Mutating a minibinder against a MazF family transcriptional regulator

The target was a MazF family transcriptional regulator: MGKARLTDFTGAEIRPGVVIAYPTRQGNVVRNSEAVVLETLSDRSTGRVVPMLKVKPTGRDSGFISRKTLAVQSVAAKHVVVIADTNQGESK

The starting minibinder was: HLRESFEFLFSLVFPRYRSAEIAELTKEFMIRVMRDMGISKKEIEEGKRFGRELVEEVKRLLQ

Here is the predicted structure of the unmutated complex.
């Protein structure tokens, strides 16, 4: 039995190579940081399978260059949104 | 402020799908994220108000 397909809440597929927005917290503000998905993972540390993503931040944070780390991050798949405008690759 | 975060996600999603159901899901998604990240209850209530306003605006645009 294969793994469940990963999608964001709109149904857009999450897979390696897709650009996504993931949340970060700064005080009582949630910001969205841009990253490229490197791989999908499963976190079983709680006894349940929790889909996680290994992502590489692009250095953009809500469209601005940020001093945030560009190191690979592990984020929950349920918290990301696919960014469609630059990485759909379907426009002609 | 949290309104900017809601507007960002709505602006990302709404043009692609143009759906009241998707707008409602966008609101619920953002509120879920806020809870999961430990945002205060006061700010979450403010976010719910912003989300509701944006969903209603989407519904008017779809008429």
């Amino acid at each position: 039995m294969g793994k469940a397909r990963l999608t964001d809440f709109t149904g857009a597929e999450i897979r390696p190579g897709v650009v996504i927005a993931y949340p970060t917290r700064q005080g009582n503000v949630v910001r969205n940081s841009e990253a490229v998905v490197l791989e999908t993972l499963s976190d079983r540390s709680t006894g349940r399978v929790v889909p996680m993503l290994k992502v590489k931040p692009t250095g953009r944070d809500s469209g601005f260059i940020s001093r945030k780390t560009l190191a690979v991050q592990s984020v929950a798949a349920k918290h990301v949104v696919v960014i469609a405008d630059t990485n759909q690759g379907e426009s002609k | 402020h949290l309104r900017e975060s809601f507007e960002f996600l709505f602006s990302l999603v709404f043009p692609r799908y143009r759906s009241a159901e998707i707008a409602e899901l966008t609101k619920e998604f953002m509120i879920r994220v806020m809870r999961d990240m430990g945002i205060s209850k006061k700010e979450i209530e403010e976010g719910k108000r912003f989300g509701r306003e944006l969903v209603e605006e989407v519904k008017r645009l779809l008429q």

Every structure described here, and every gain, loss or lack of change in binding, is a computational estimate rather than a measurement.

The first variant, F29→V/M37→W, had far lower predicted affinity than the starting binder, its parent. In the parent's second helix, F29 lay against target F9, H79 and V80, while M37 covered target P23, T24, R25 and V30. The variant could not be placed reliably on the target, so its contacts were unknown. Valine may have left a hydrophobic patch uncovered, or tryptophan may have fitted poorly, but the two effects could not be separated.

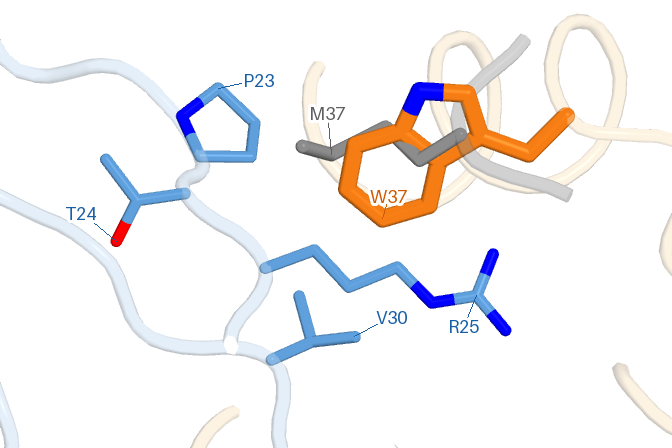
Binder M37→W with target P23, T24, R25 and V30, showing the old side chain in gray, the new one in orange and target residues in blue. These views use one predicted model apiece and draw its polar contacts as dashes; some don't hold up in repeat predictions, and the text doesn't count them.

With F8→E/R16→E/M34→K, predicted binding was much weaker. In the parent's first helix, F8 rested on target N32 and R16 hydrogen-bonded to the backbone of target V82, while M34 in the second helix only grazed target V30. No dependable complex emerged. Glutamate can neither supply an aromatic face nor donate a side-chain hydrogen bond, so either first-helix mutation could have contributed.

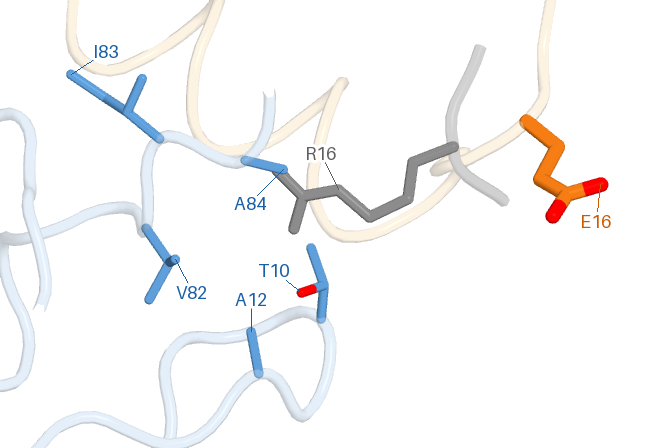
Binder R16→E, overlaid on the parent's pose, with target T10, A12, V82, I83 and A84.

L12→E/F29→D sharply lowered predicted affinity. Binder L12, in the first helix, had leaned on target V81 and I83, and F29 had occupied the patch around target F9 and V80. The new binding mode was uncertain. Burying a short, charged aspartate in place of a phenyl ring is probably costly, though its share of the loss was not isolated.

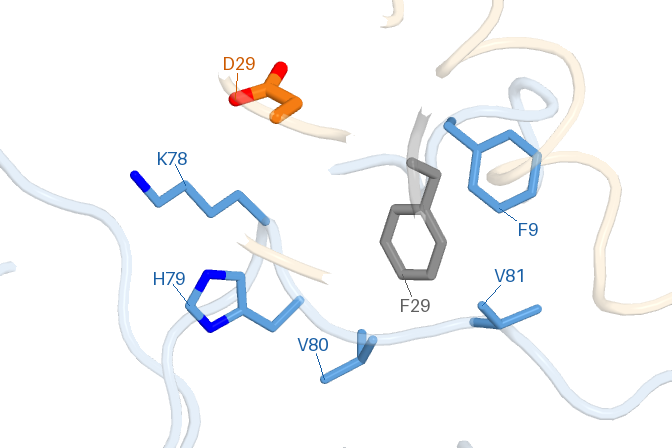
Binder F29→D, overlaid on the parent's pose, with target F9, K78, H79, V80 and V81.

I22→V/M37→I left predicted affinity about the same. The smaller V22, in the second helix, drew back from target T10. Binder I37 gave up target P23 and T24 but kept its contacts with R25 and V30, including the backbone hydrogen bond to R25. New hydrogen bonds from binder S5 to target N32 and binder R16 to target I83 may have offset the lost packing. The parent was retained.

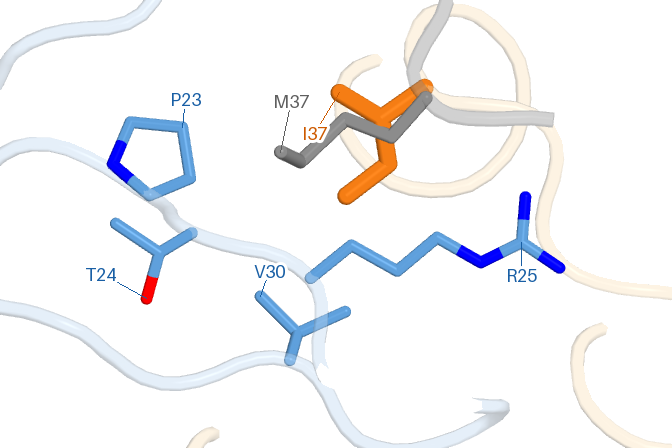
Binder M37→I with target P23, T24, R25 and V30.

For S40→Y, in the loop after the second helix, predicted binding was essentially unchanged. The serine's backbone had hydrogen-bonded to target N28, whereas the tyrosine lay against that residue. This seemed an even trade and was not kept.

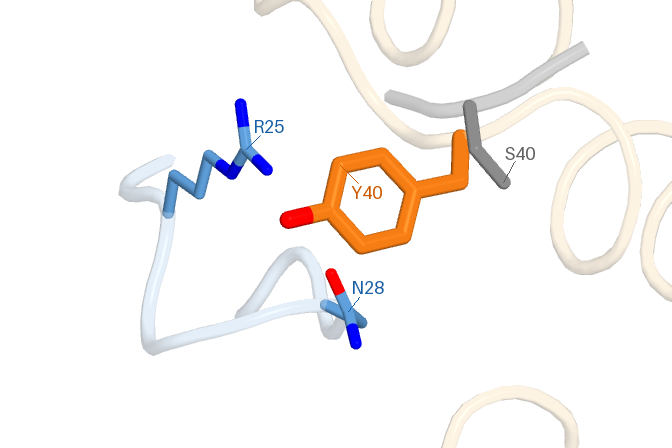
Binder S40→Y with target R25 and N28.

F8→I/L9→V/F29→E gave far weaker predicted binding. Binder L9 had only brushed target N32 and V81, but F8 had sat on N32, and F29 on target F9, H79 and V80. The model found no convincing arrangement for the variant. Losing both rings was a plausible cause, and the β-branched isoleucine and valine may also have destabilized the first helix.

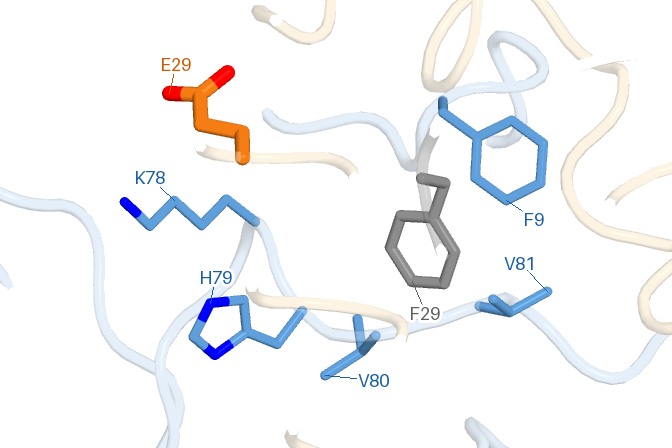
Binder F29→E, overlaid on the parent's pose, with target F9, K78, H79, V80 and V81.

E43→S, in the third helix, made no real difference to predicted affinity and was set aside. Glutamate had rested against target N28, which the shorter serine scarcely reached, suggesting that this packing contributed little.

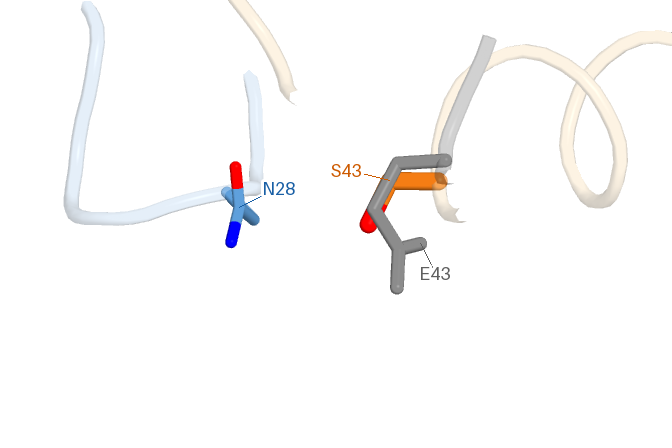
Binder E43→S with target N28.

After S5→T, in the first helix, predicted binding stayed level with the parent's. Both side chains carry a hydroxyl, and both hydrogen-bonded to the backbone of target V30. The extra methyl group apparently added nothing, and serine stayed.

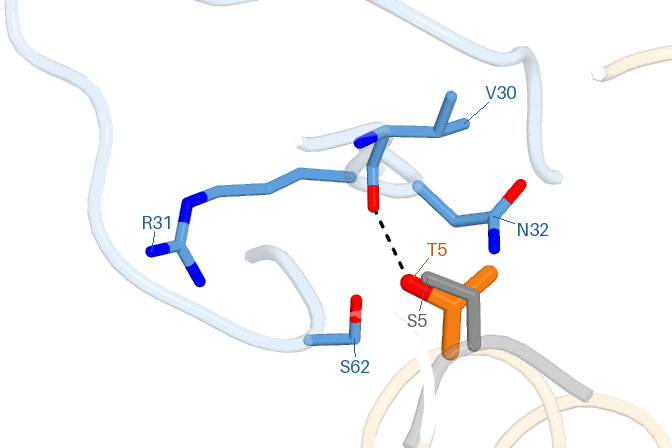
Binder S5→T with target V30, R31, N32 and S62.

The variant L12→F/Y17→W/F29→R had much lower predicted affinity. Its interface was too uncertain to read. In the parent, L12 met target V81 and I83, and Y17 both touched and hydrogen-bonded to target T10. Tryptophan lacks that tyrosine's hydroxyl, and arginine brought a charge to the largely nonpolar site of binder F29. Any of the three mutations might have mattered.

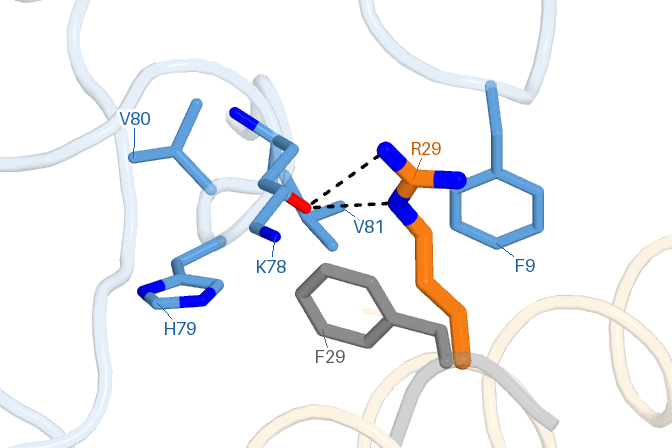
Binder F29→R with target F9, K78, H79, V80 and V81.

R16→I on its own made predicted binding far weaker. The arginine had hydrogen-bonded to the backbone of V82 in a target strand, and without it the binder could not be positioned with confidence. This suggested that the site needs a long, polar side chain, since isoleucine has neither arginine's reach nor its charge and hydrogen-bond donors.

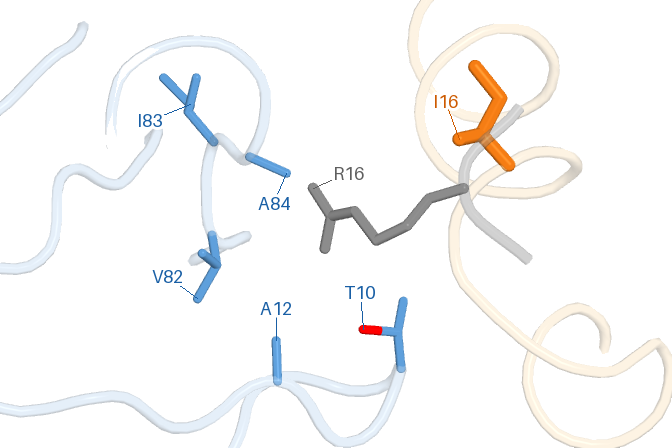
Binder R16→I, overlaid on the parent's pose, with target T10, A12, V82, I83 and A84.

With L12→I/F29→E, predicted affinity was far lower. No trustworthy contacts could be assigned. Isoleucine preserved the hydrophobic character of the residue facing target V81 and I83, so suspicion fell more on the carboxylate replacing the ring beside target F9, H79 and V80.

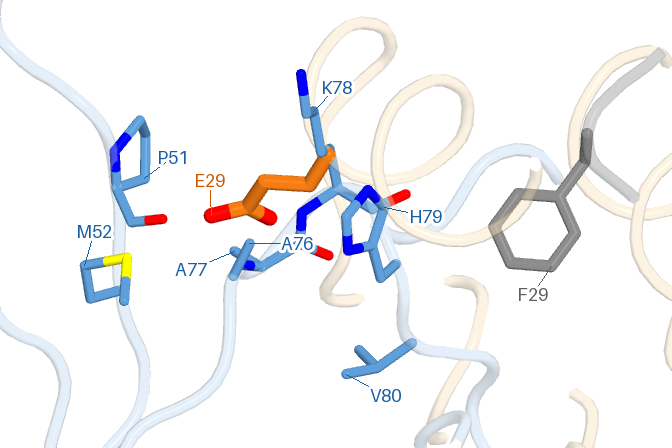
Binder F29→E, overlaid on the parent's pose, with target P51, M52, A76, A77, K78, H79 and V80.

F8→Y/D36→E/I39→V roughly matched the parent in predicted affinity. Binder Y8 kept target N32 and reached onward to S62 and G63. Binder E36 preserved the salt bridge to target K78 and the hydrogen bond to H79 but lost the packing against H79, while the shorter V39 largely withdrew from target R25, N28 and V30. Gains and losses may have cancelled, and none of the mutations was kept.

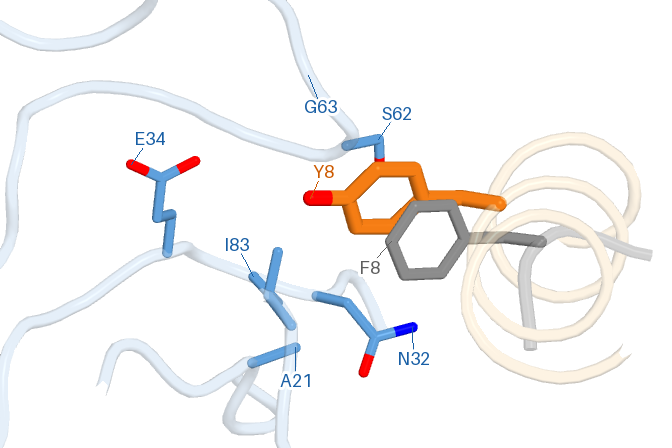
Binder F8→Y with target A21, N32, E34, S62, G63 and I83.

E43→Q had no appreciable effect on predicted binding. Glutamine kept the contact with target N28 and added a hydrogen bond to its backbone. Elsewhere, binder F8 reached target D61 and binder S40 gained a hydrogen bond to N28. The contacts did not explain why this brought no benefit, and the starting design remained the parent.

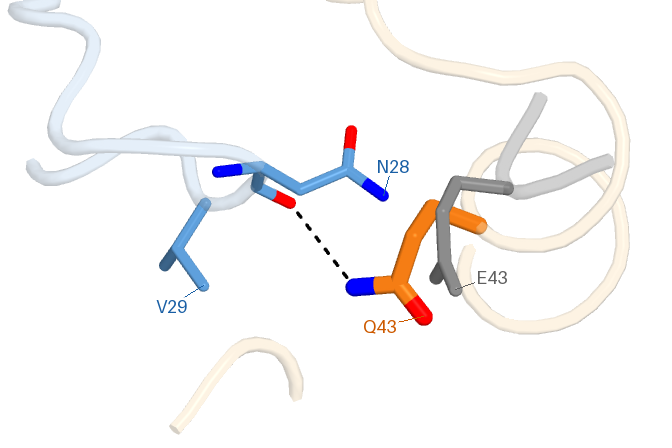
Binder E43→Q with target N28 and V29.

L12→K/L25→M gave higher predicted affinity and became the new parent. Binder K12 let go of target V81 but stayed against I83, and M25 lay on target F9 as leucine had. The backbone of binder S5 gained a hydrogen bond to target N32, and binder F8 picked up target D61. Lysine's hydrocarbon stem can pack while its charged tip stays in water, which may suit a partly exposed site, and flexible methionine can adapt to an aromatic ring. Neither mutation could be credited alone.

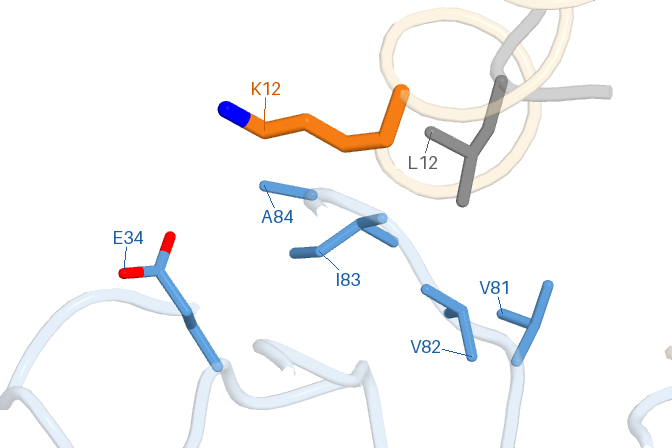
Binder L12→K with target E34, V81, V82, I83 and A84.

On this parent, M30→L weakened predicted binding. The methionine, in the second helix, had reached target V30, whereas leucine made no lasting contact with the target, and binder F8 lost target D61. The branched side chain may have altered how the helices sat together, which would account for an effect at a distance. Methionine was retained.

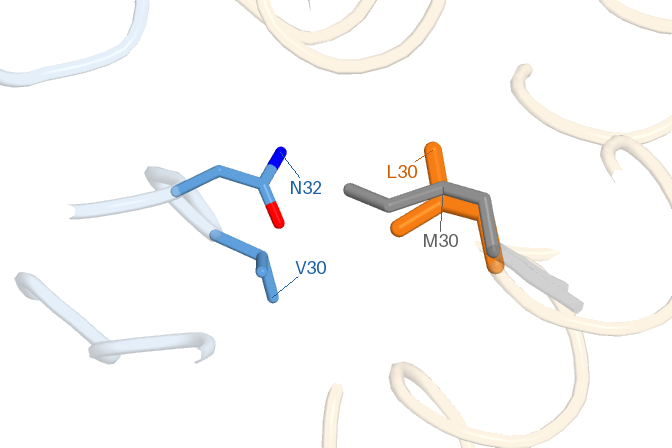
Binder M30→L with target V30 and N32.

For R16→Y/M34→F/D36→E, predicted affinity was lower, and the parent stood. Binder Y16 traded the hydrogen bond to the backbone of target V82 for packing and a hydrogen bond with target Q88. Binder F34 settled on target V30 as binder M30 left it, and E36 kept the hydrogen bond to target H79 but lost the K78 salt bridge. Removing the arginine was a likely contributor, given the result for R16→I.

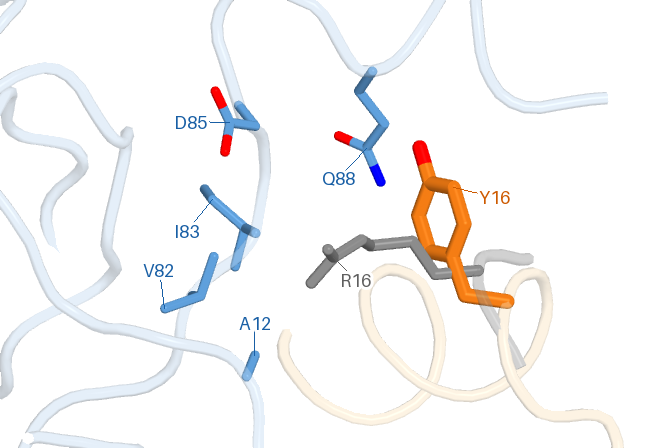
Binder R16→Y with target A12, V82, I83, D85 and Q88.

F8→W strengthened predicted binding and was carried forward. Phenylalanine had touched target N32, D61 and S62. Tryptophan kept these, extended to target A21 and E34, and hydrogen-bonded to the backbone of D61. Its larger ring and NH donor probably suited this partly polar surface. Binder H1 also gained a backbone hydrogen bond to target R31, and binder M34 replaced M30 against target V30, while the bond from binder S5 to target N32 disappeared.

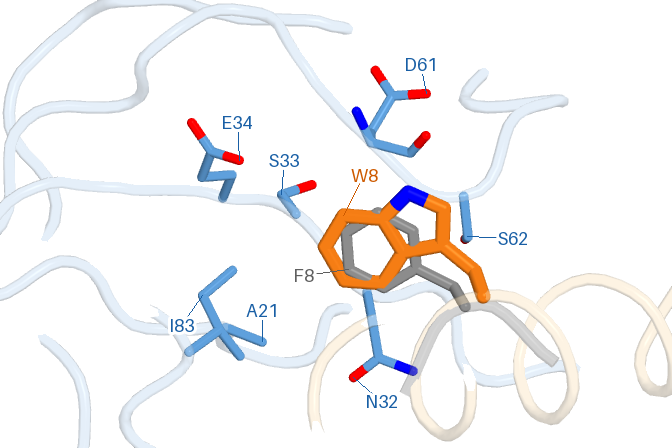
Binder F8→W with target A21, N32, S33, E34, D61, S62 and I83.

H1→Y, at the binder's N terminus, had lower predicted affinity than the new parent and was dropped. Histidine had nestled against target R31 and F64, with its backbone hydrogen-bonded to R31. Tyrosine merely skimmed target V29 and F64, so the larger ring seemed to fit this spot less well.

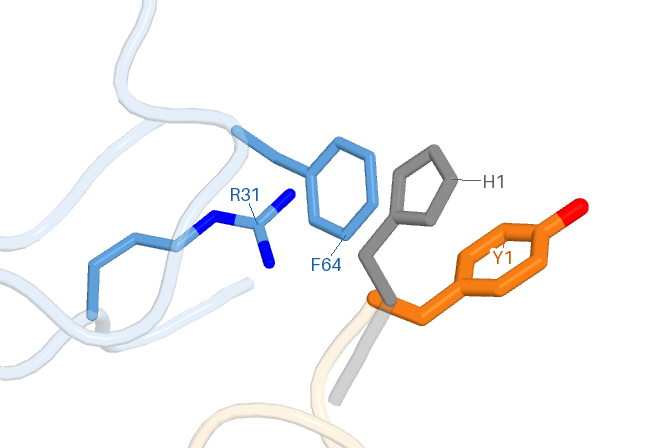
Binder H1→Y with target R31 and F64.

With M37→F/I39→L/E43→S, predicted binding was stronger, and all three mutations were kept. Binder F37 retained target P23, T24 and R25, including the backbone hydrogen bond to R25, and exchanged V30 for H79. Binder L39 added target V29 to the R25, N28 and V30 contacts, and S43 hydrogen-bonded to the backbone of N28 where glutamate had only packed. Elsewhere, binder R16 formed a salt bridge with target D85, S5 regained target N32 and V33 reached target V30, while H1 lost its bond to target R31 and M34 left V30. Because E43→S alone had been neutral on the starting design, better packing by F37 and L39 was a reasonable but unproven explanation.

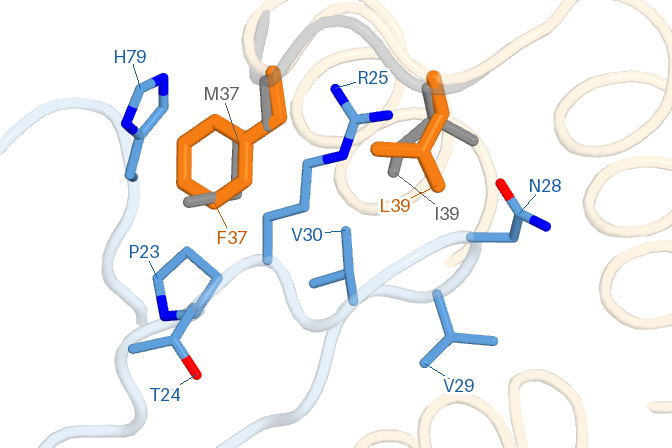
Binder M37→F and I39→L with target P23, T24, R25, N28, V29, V30 and H79.

The best design overall carried F8→W/L12→K/L25→M/M37→F/I39→L/E43→S, and its predicted affinity was far higher than that of the start, with a confidently modelled interface. Its sequence was: HLRESFEWLFSKVFPRYRSAEIAEMTKEFMIRVMRDFGLSKKSIEEGKRFGRELVEEVKRLLQ

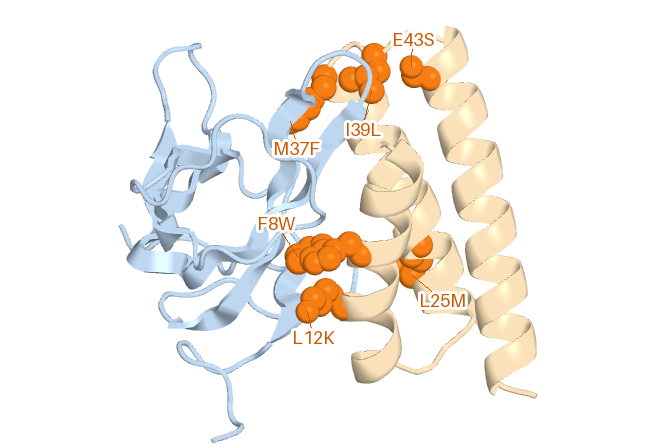
The whole final complex, with the target in pale blue, the binder in pale orange and side chains that differ from the start as orange spheres.

For this target, the predictions favored aromatic and hydrophobic packing supported by hydrogen bonds to the target's backbone. On the binder's first helix, that meant tryptophan at position 8 against target N32, D61 and S62, a small hydroxyl side chain at position 5 for the backbone of target V30, and arginine at position 16 beside target V82 to D85. Positions 8 and 16 had the clearest support from single mutations. Position 12 did not need to be fully hydrophobic, as lysine could still lie against target I83.

On the second helix and the following loop, the predictions favored phenylalanine at position 29 against target F9, H79 and V80, with methionine at 25 also on F9. Hydrophobic residues at 37 and 39, best as phenylalanine and leucine in the combinations tried, covered the target stretch from P23 to V30. Binder positions 40 and 43, beside target N28, were tolerant. The changes to avoid were removing R16, making M30→L or H1→Y, and replacing F29 with a small or charged residue. F29 was never mutated alone, but every variant that lacked it had far weaker predicted binding.